Binder mutations against a DUF4286 domain-containing protein

The target is a DUF4286 domain-containing protein from the Bacteroidota/Chlorobiota group.

Target sequence: MIVYNVTVNIDPSIHKEWLNWMLTKHIPEVMATGCFLENKVLRLIKETENEGYTYAFQYLCESQAKLEEYQKNYAPQLQKDHSTRYKDKFVAFRTVLEVIQ

Starting minibinder sequence: RRVLATVEVVTSDGRTERFDIDRATTIEVLMRPGENGPLFSLTADIVLDADGNEILRIRLFAVKDGRRRLLSNGERIVRLR

Here is the predicted structure of the unmutated complex.
Amino acid sequence: MIVYNVTVNIDPSIHKEWLNWMLTKHIPEVMATGCFLENKVLRLIKETENEGYTYAFQYLCESQAKLEEYQKNYAPQLQKDHSTRYKDKFVAFRTVLEVIQ
Amino acid sequence: RRVLATVEVVTSDGRTERFDIDRATTIEVLMRPGENGPLFSLTADIVLDADGNEILRIRLFAVKDGRRRLLSNGERIVRLR
Repeated sequence: MIVYNVTVNIDPSIHKEWLNWMLTKHIPEVMATGCFLENKVLRLIKETENEGYTYAFQYLCESQAKLEEYQKNYAPQLQKDHSTRYKDKFVAFRTVLEVIQ
Repeated sequence: RRVLATVEVVTSDGRTERFDIDRATTIEVLMRPGENGPLFSLTADIVLDADGNEILRIRLFAVKDGRRRLLSNGERIVRLR
């Protein structure tokens, strides 16, 4: 099994609106693709970061083939939706992780 | 030679770049939300733990006045097998 991990640092000025949009629209649209089994949303613990807030969005995927389906067919539009909406307000990086335990 | 991990980064110009990481690879990528936004630096490399296991180390820094400050929540260590 594979975890598709997306780490986002979001500007503090837009944080609450962005998180609400992530939880109520974006993540549901990612899950609706059928490519992921479940998701987990994590916030890195430190309460007073003036450099913004860092979140990890972890999507569980059953196989590399399923992740490749997502990245080919769905990821371009879904990533564009986020980048267009939050232009100039975030940085992100993505990693693909194998579940070991 | 052998790729151990792949990191995908949204760079300062808004484009996505992929970096393949092996034992000899160290990357540093500058990331900025916009022209006037804060500057960040992402580093990624392979390190060994005490038992010799290969670990992907990812660190996210704020860059201000020419200095890098590791974000207190910006380090990730990922076990590779």

All structures and effects described here come from computational prediction rather than measurement, and real binding may differ.

Q: Binder K64, on strand 5, has no lasting contact with the target. What does K64R do?

A: The predicted effect is negative, and the starting design remains the parent sequence. The candidate cannot be placed reliably on the target, so no contact explains the result.

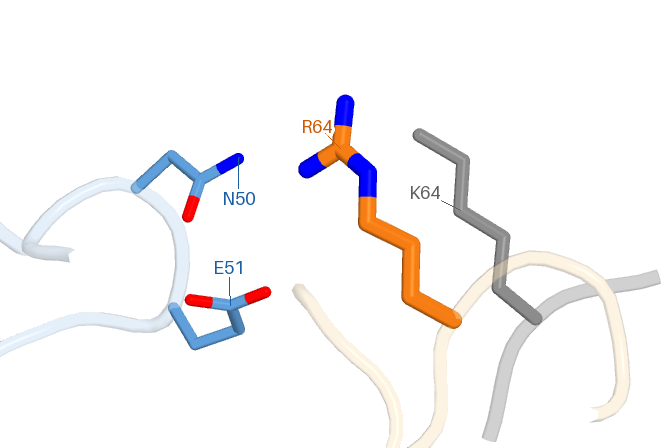
K64R is shown with the old side chain in gray, the new one in orange, and target N50 and E51 in blue. Dashes in these pictures mark polar contacts in a single prediction; the text follows the consensus of the predictions, so the two can differ.

Q: Binder G74, on strand 6, only grazes target L44. How does G74Q fare?

A: Predicted binding is greatly improved, and this candidate becomes the parent sequence. Q74 hydrogen-bonds to target T7 and rests against target F93, probably filling space that glycine leaves empty. Binder V10 also gains contact with target F90, and binder R76 takes over from V78 against target L97.

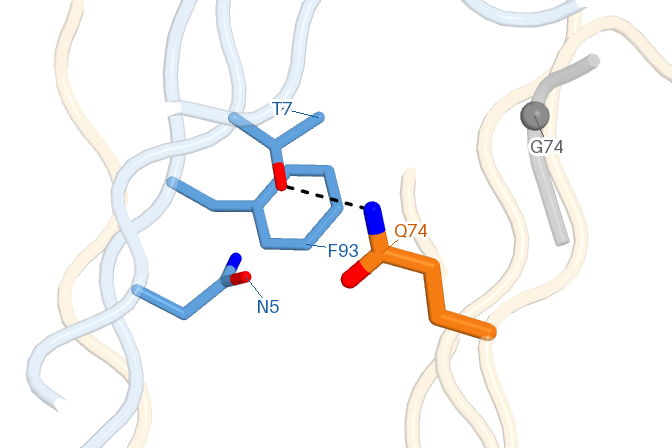
G74Q is shown near target N5, T7 and F93, with the old binder laid onto the new pose.

Q: Binder L80 lies in a loop against target I100. What follows from L80V?

A: Predicted binding is essentially unchanged, and the parent sequence is kept. The smaller valine still reaches target I100, which suggests that either aliphatic side chain will do. Elsewhere, binder R69 gains a hydrogen bond to target T48.

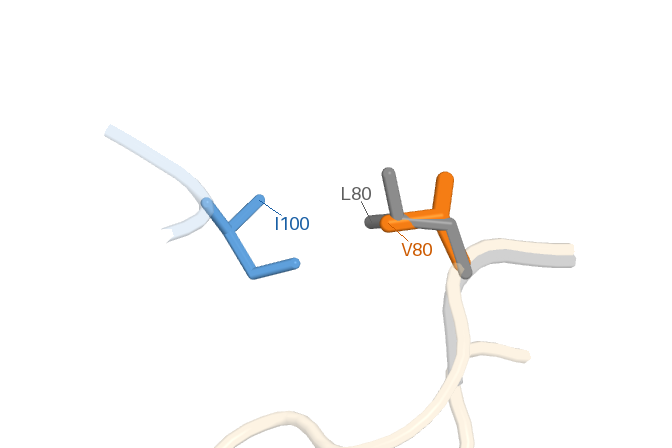
L80V is shown beside target I100.

Q: Binder T11, on strand 1, makes only glancing contact with target F90. What is the effect of T11F?

A: The mutation is predicted to be advantageous and is carried forward. F11 hardly meets target F90 either, so its own contacts do not explain the gain. The effect may be indirect: binder S12 gains a backbone hydrogen bond with target D88, although binder P33 loses contact with target K89.

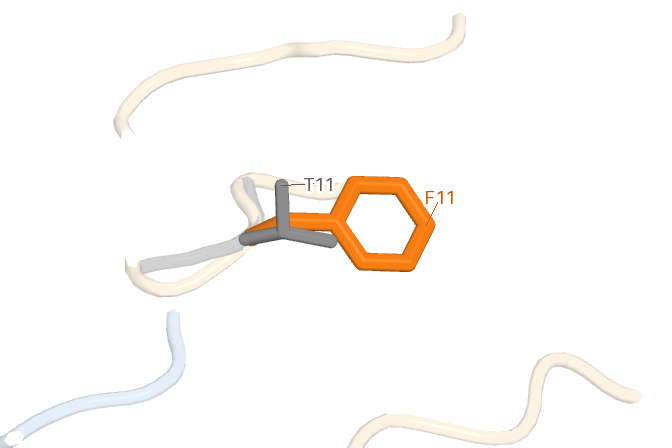
T11F is shown with no target residue close enough to draw.

Q: On strand 1, binder E8 holds target R94 through a backbone hydrogen bond, packing and a salt bridge, while binder V9 skims target A92 and F93. What happens with E8Q and V9L together?

A: Predicted binding is sharply reduced, and neither mutation is kept. Q8 retains the backbone bond but trades the salt bridge for a hydrogen bond, L9 stays marginal, and binder S12 loses its bond to target D88. The lost charge or the bulkier leucine could be responsible, but the two are not separated.

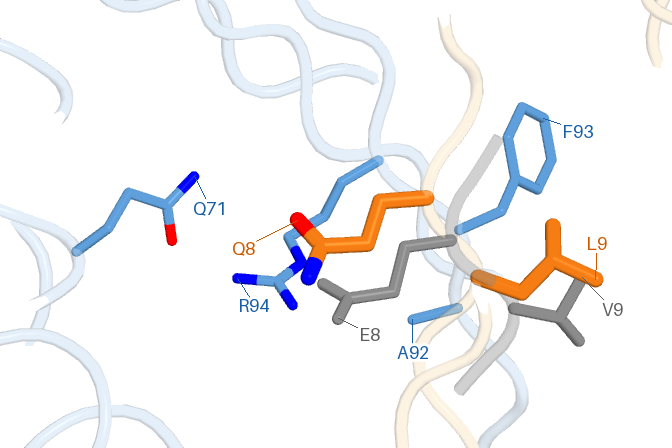
E8Q and V9L are shown with target Q71, A92, F93 and R94.

Q: Binder L42, on strand 4, sits against target F93. What does L42E do?

A: It is predicted to be severely damaging, so L42 stays. No dependable bound arrangement emerges. A likely reason is that a charged carboxylate is costly to bury against an aromatic ring.

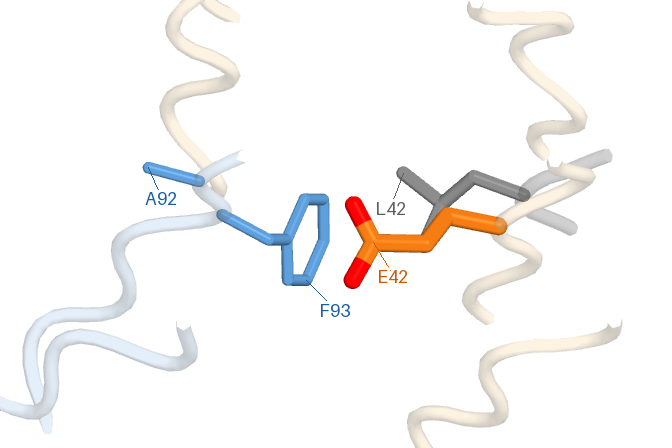
L42E is shown with target A92 and F93.

Q: Binder Q74 hydrogen-bonds to target T7 and touches target F93. How does Q74A compare?

A: The predicted effect is strongly negative, and the parent sequence keeps Q74. Alanine makes no consistent target contact. Like glycine, it appears too short to span the gap.

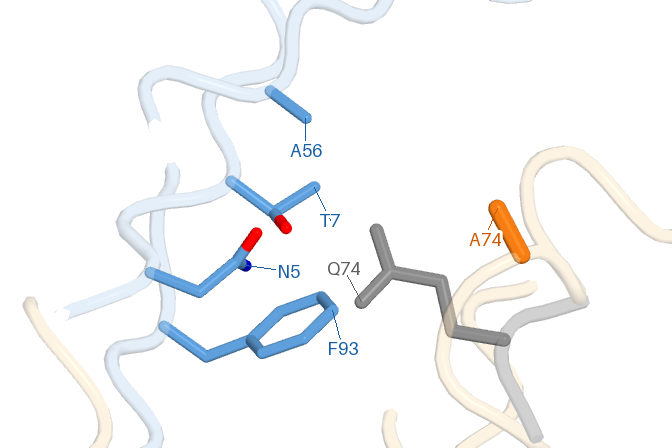
Q74A is shown with target N5, T7, A56 and F93.

Q: Binder loop residue G34 lightly brushes target D88, and binder R69, on strand 6, does the same to target T48 and E51. What comes of G34S with R69G?

A: The pair is predicted to be very damaging and is dropped. S34 settles against target D88 and binder L80 gains contact with target I100, but G69 has no regular partner. Glycine may loosen the strand and remove an attraction to target E51, or serine may strain the loop; neither is tested alone.

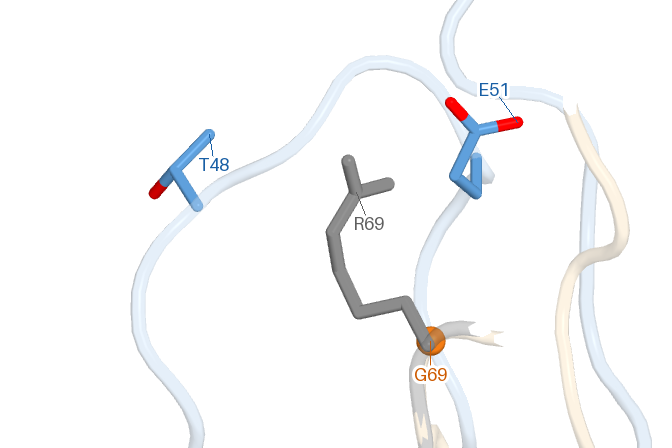
R69G is shown with target T48 and E51.

Q: Binder L71, on strand 6, leans on target E51. What is expected of L71Y?

A: Predicted binding is reduced, and L71 is retained. The tyrosine hydrogen-bonds to target N9 and T54 and touches target L44, K46 and E51. Binder P33 shifts from target D88 to backbone bonds with K89 and F90, and binder F40 loses target V91. Accommodating the ring may cost more than the new contacts return.

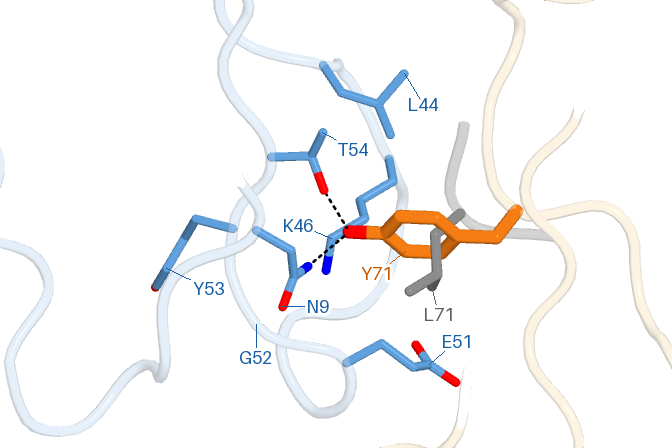
L71Y is shown among target residues including N9, L44, K46, E51 and T54.

Q: Binder V10, on strand 1, pairs its backbone with target A92 and nestles among target F90, A92 and R94. How does V10W fare?

A: The predicted effect is large and negative, leaving the parent sequence as it is. W10 keeps those contacts, reaches target Q79 and H82, and hydrogen-bonds to target S83. However, binder E8 loses its packing against target R94, and binder S12 its bond to target D88. The bulky ring probably disturbs the strand pairing on either side.

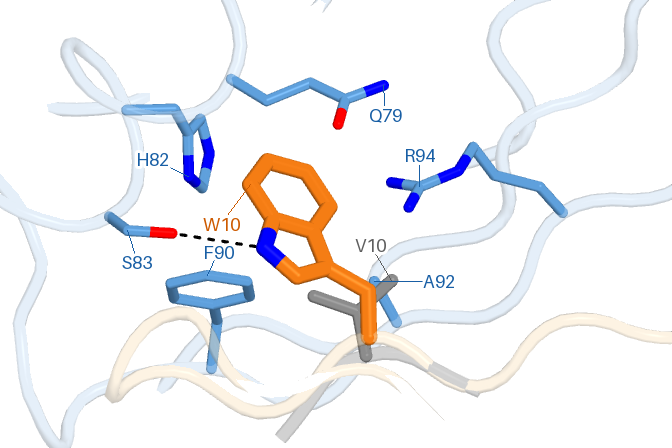
V10W is shown with target Q79, H82, S83, F90, A92 and R94.

Q: Binder V9 skims target A92 and F93, and binder P33, on strand 3, lies against target D88 and V91. What do V9A and P33R do together?

A: Predicted binding is improved, and both mutations enter the parent sequence. R33 forms a salt bridge with target D11, hydrogen-bonds to target N9 and the E51 backbone, and touches target I10, K89 and F90. A9 remains peripheral. Binder Q74 gains a hydrogen bond to target N5 and binder I58 reaches target T95, while binder L71 leaves target E51. The arginine's polar network is a plausible cause, though its share is not isolated.

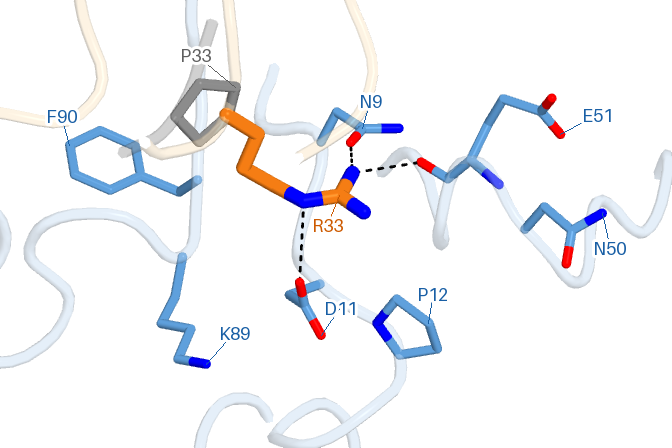
P33R is shown among target residues including N9, D11, E51, K89 and F90.

Q: Binder E8 has its salt bridge to target R94, and binder Q74 now bonds to target N5 and T7 beside F93. What is the effect of E8I with Q74L?

A: The pair is predicted to be tolerated, with no clear gain, and is not adopted. I8 keeps only the backbone bond to target R94, while L74 lies against target N5, F93 and L97. At target T95, a backbone hydrogen bond involving binder T6 replaces packing by binder V7. New nonpolar contact may offset the lost polar bonds.

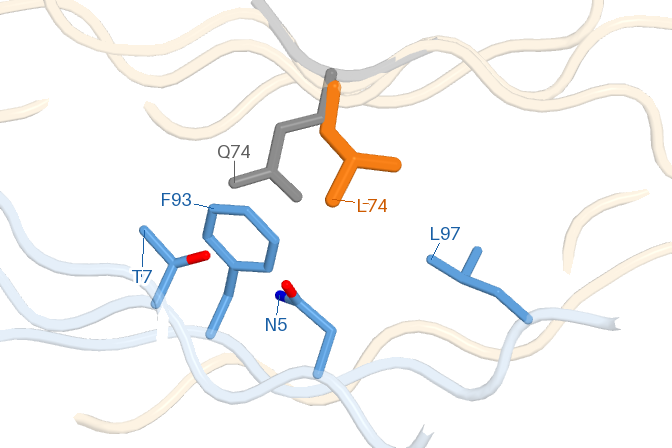
Q74L is shown with target N5, T7, F93 and L97.

Q: Binder G14, on strand 2, just reaches S83 in a target helix. What follows from G14E?

A: The mutation is predicted to be damaging and is set aside. E14 meets target S83 and hydrogen-bonds to target T84, and binder L70 gains a backbone bond to target K46, but binder Q74 loses its bond to target N5. The binder may shift unfavorably, or its backbone may need glycine here.

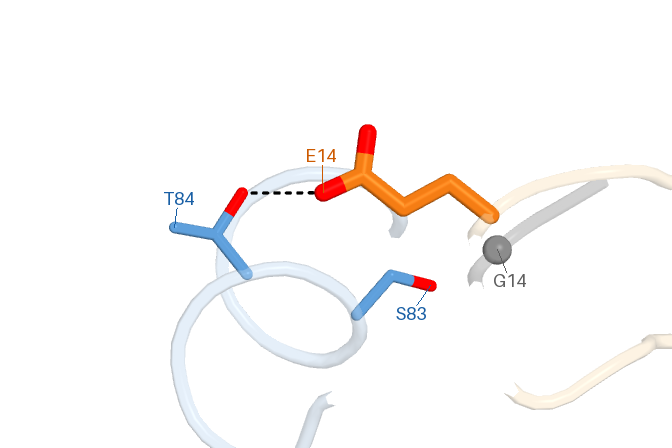
G14E is shown with target S83 and T84.

Q: Binder L42 contacts target F93, and binder A62, on strand 5, contacts target E51. How does a candidate with L42F and A62E fare?

A: Predicted binding is much reduced, so the parent sequence stands. F42 still meets target F93, but E62 puts a negative charge beside target E51, and binder Q74 loses its bond to target N5. Repulsion is a likely cause, though the larger ring at binder position 42 may contribute.

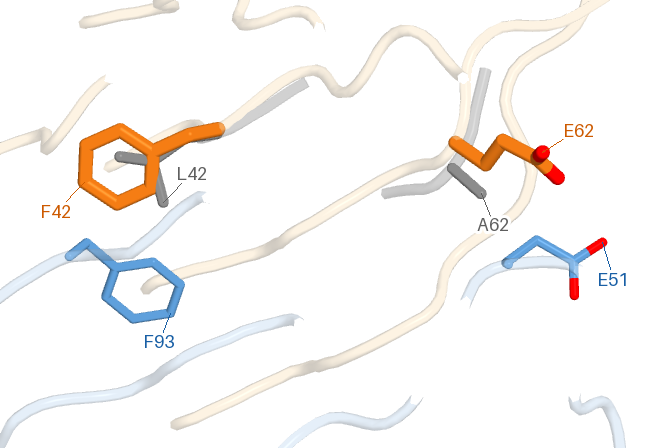
A62E and L42F are shown with target E51 and F93.

Q: Binder R32, on strand 3, has only faint contact with target V91. What does R32K do?

A: The predicted effect is about neutral, and R32 stays. Lysine is just as marginal against target V91, as might be expected of a charge-preserving swap at the edge of the interface.

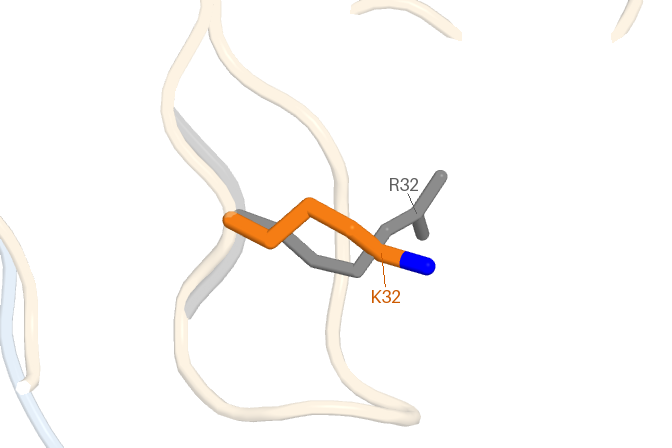
R32K is shown with no target residue near enough to draw.

Q: Binder Q74 links target N5 and T7 while resting on target F93. What happens with Q74W?

A: Predicted binding is reduced, and glutamine is kept. W74 gives up those partners for target T95 and L97. Binder V7 loses its packing against target T95, while binder T6 gains a backbone bond there. The indole seems too large for the space that glutamine or leucine occupies.

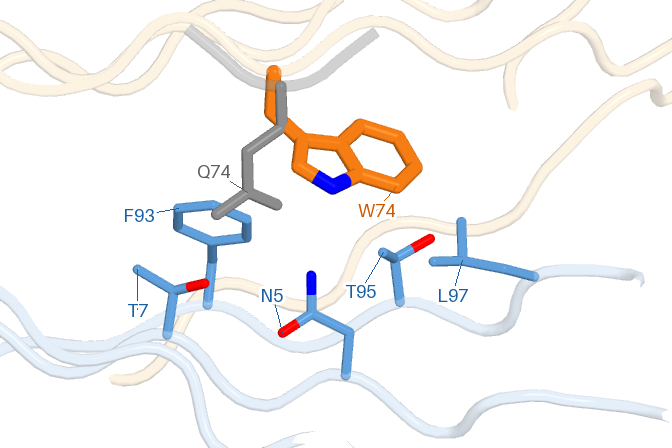
Q74W is shown with target N5, T7, F93, T95 and L97.

Q: Binder loop residue D13 grazes target K87. How does D13Q compare?

A: Predicted binding is effectively unchanged, and the mutation is not carried forward. Q13 lies along target K87 and hydrogen-bonds to it and to target D88. These bonds may do little more than replace bonds to water.

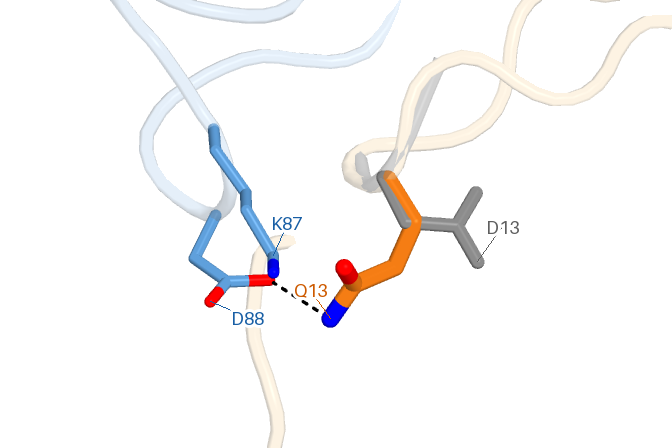
D13Q is shown with target K87 and D88.

The best design overall carries V9A, T11F, P33R and G74Q, and its predicted binding is greatly improved over the start, with a confidently modelled interface.

Final sequence: RRVLATVEAVFSDGRTERFDIDRATTIEVLMRRGENGPLFSLTADIVLDADGNEILRIRLFAVKDGRRRLLSNQERIVRLR

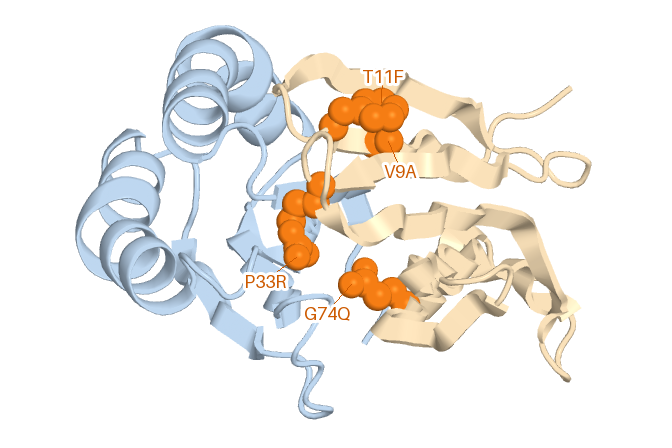
The final complex is shown with the target in pale blue, the binder in pale orange, and side chains that differ from the start as orange spheres.

The predictions favor a binder whose first strand pairs with the target backbone, joining binder E8, V10 and S12 to target R94, A92 and D88, respectively. Compact valine suits binder position 10, and phenylalanine helps at 11 for unclear reasons. Glutamate at 8 supplies a salt bridge, although isoleucine is tolerated there alongside Q74L. Nonpolar side chains cover the same target strand, with binder M31 and F40 on target V91, and binder L42 and I58 on target F93.

Around this patch, the predictions favor a medium-sized residue at binder position 74, such as a glutamine that bonds to target N5 and T7. They also favor arginine at 33, reaching target D11, as tested together with alanine at 9. Target E51 is met by the binder's small A62 and positive R69.

The binder changes predicted to be worth avoiding are a negative charge at 42, tiny side chains at 74, tryptophan at 10 or 74, tyrosine at 71, glutamate at 14 and arginine at 64. The pairs E8Q with V9L, G34S with R69G, and L42F with A62E are also disfavored. Extra contacts alone do not ensure better predicted binding, especially when they displace existing ones.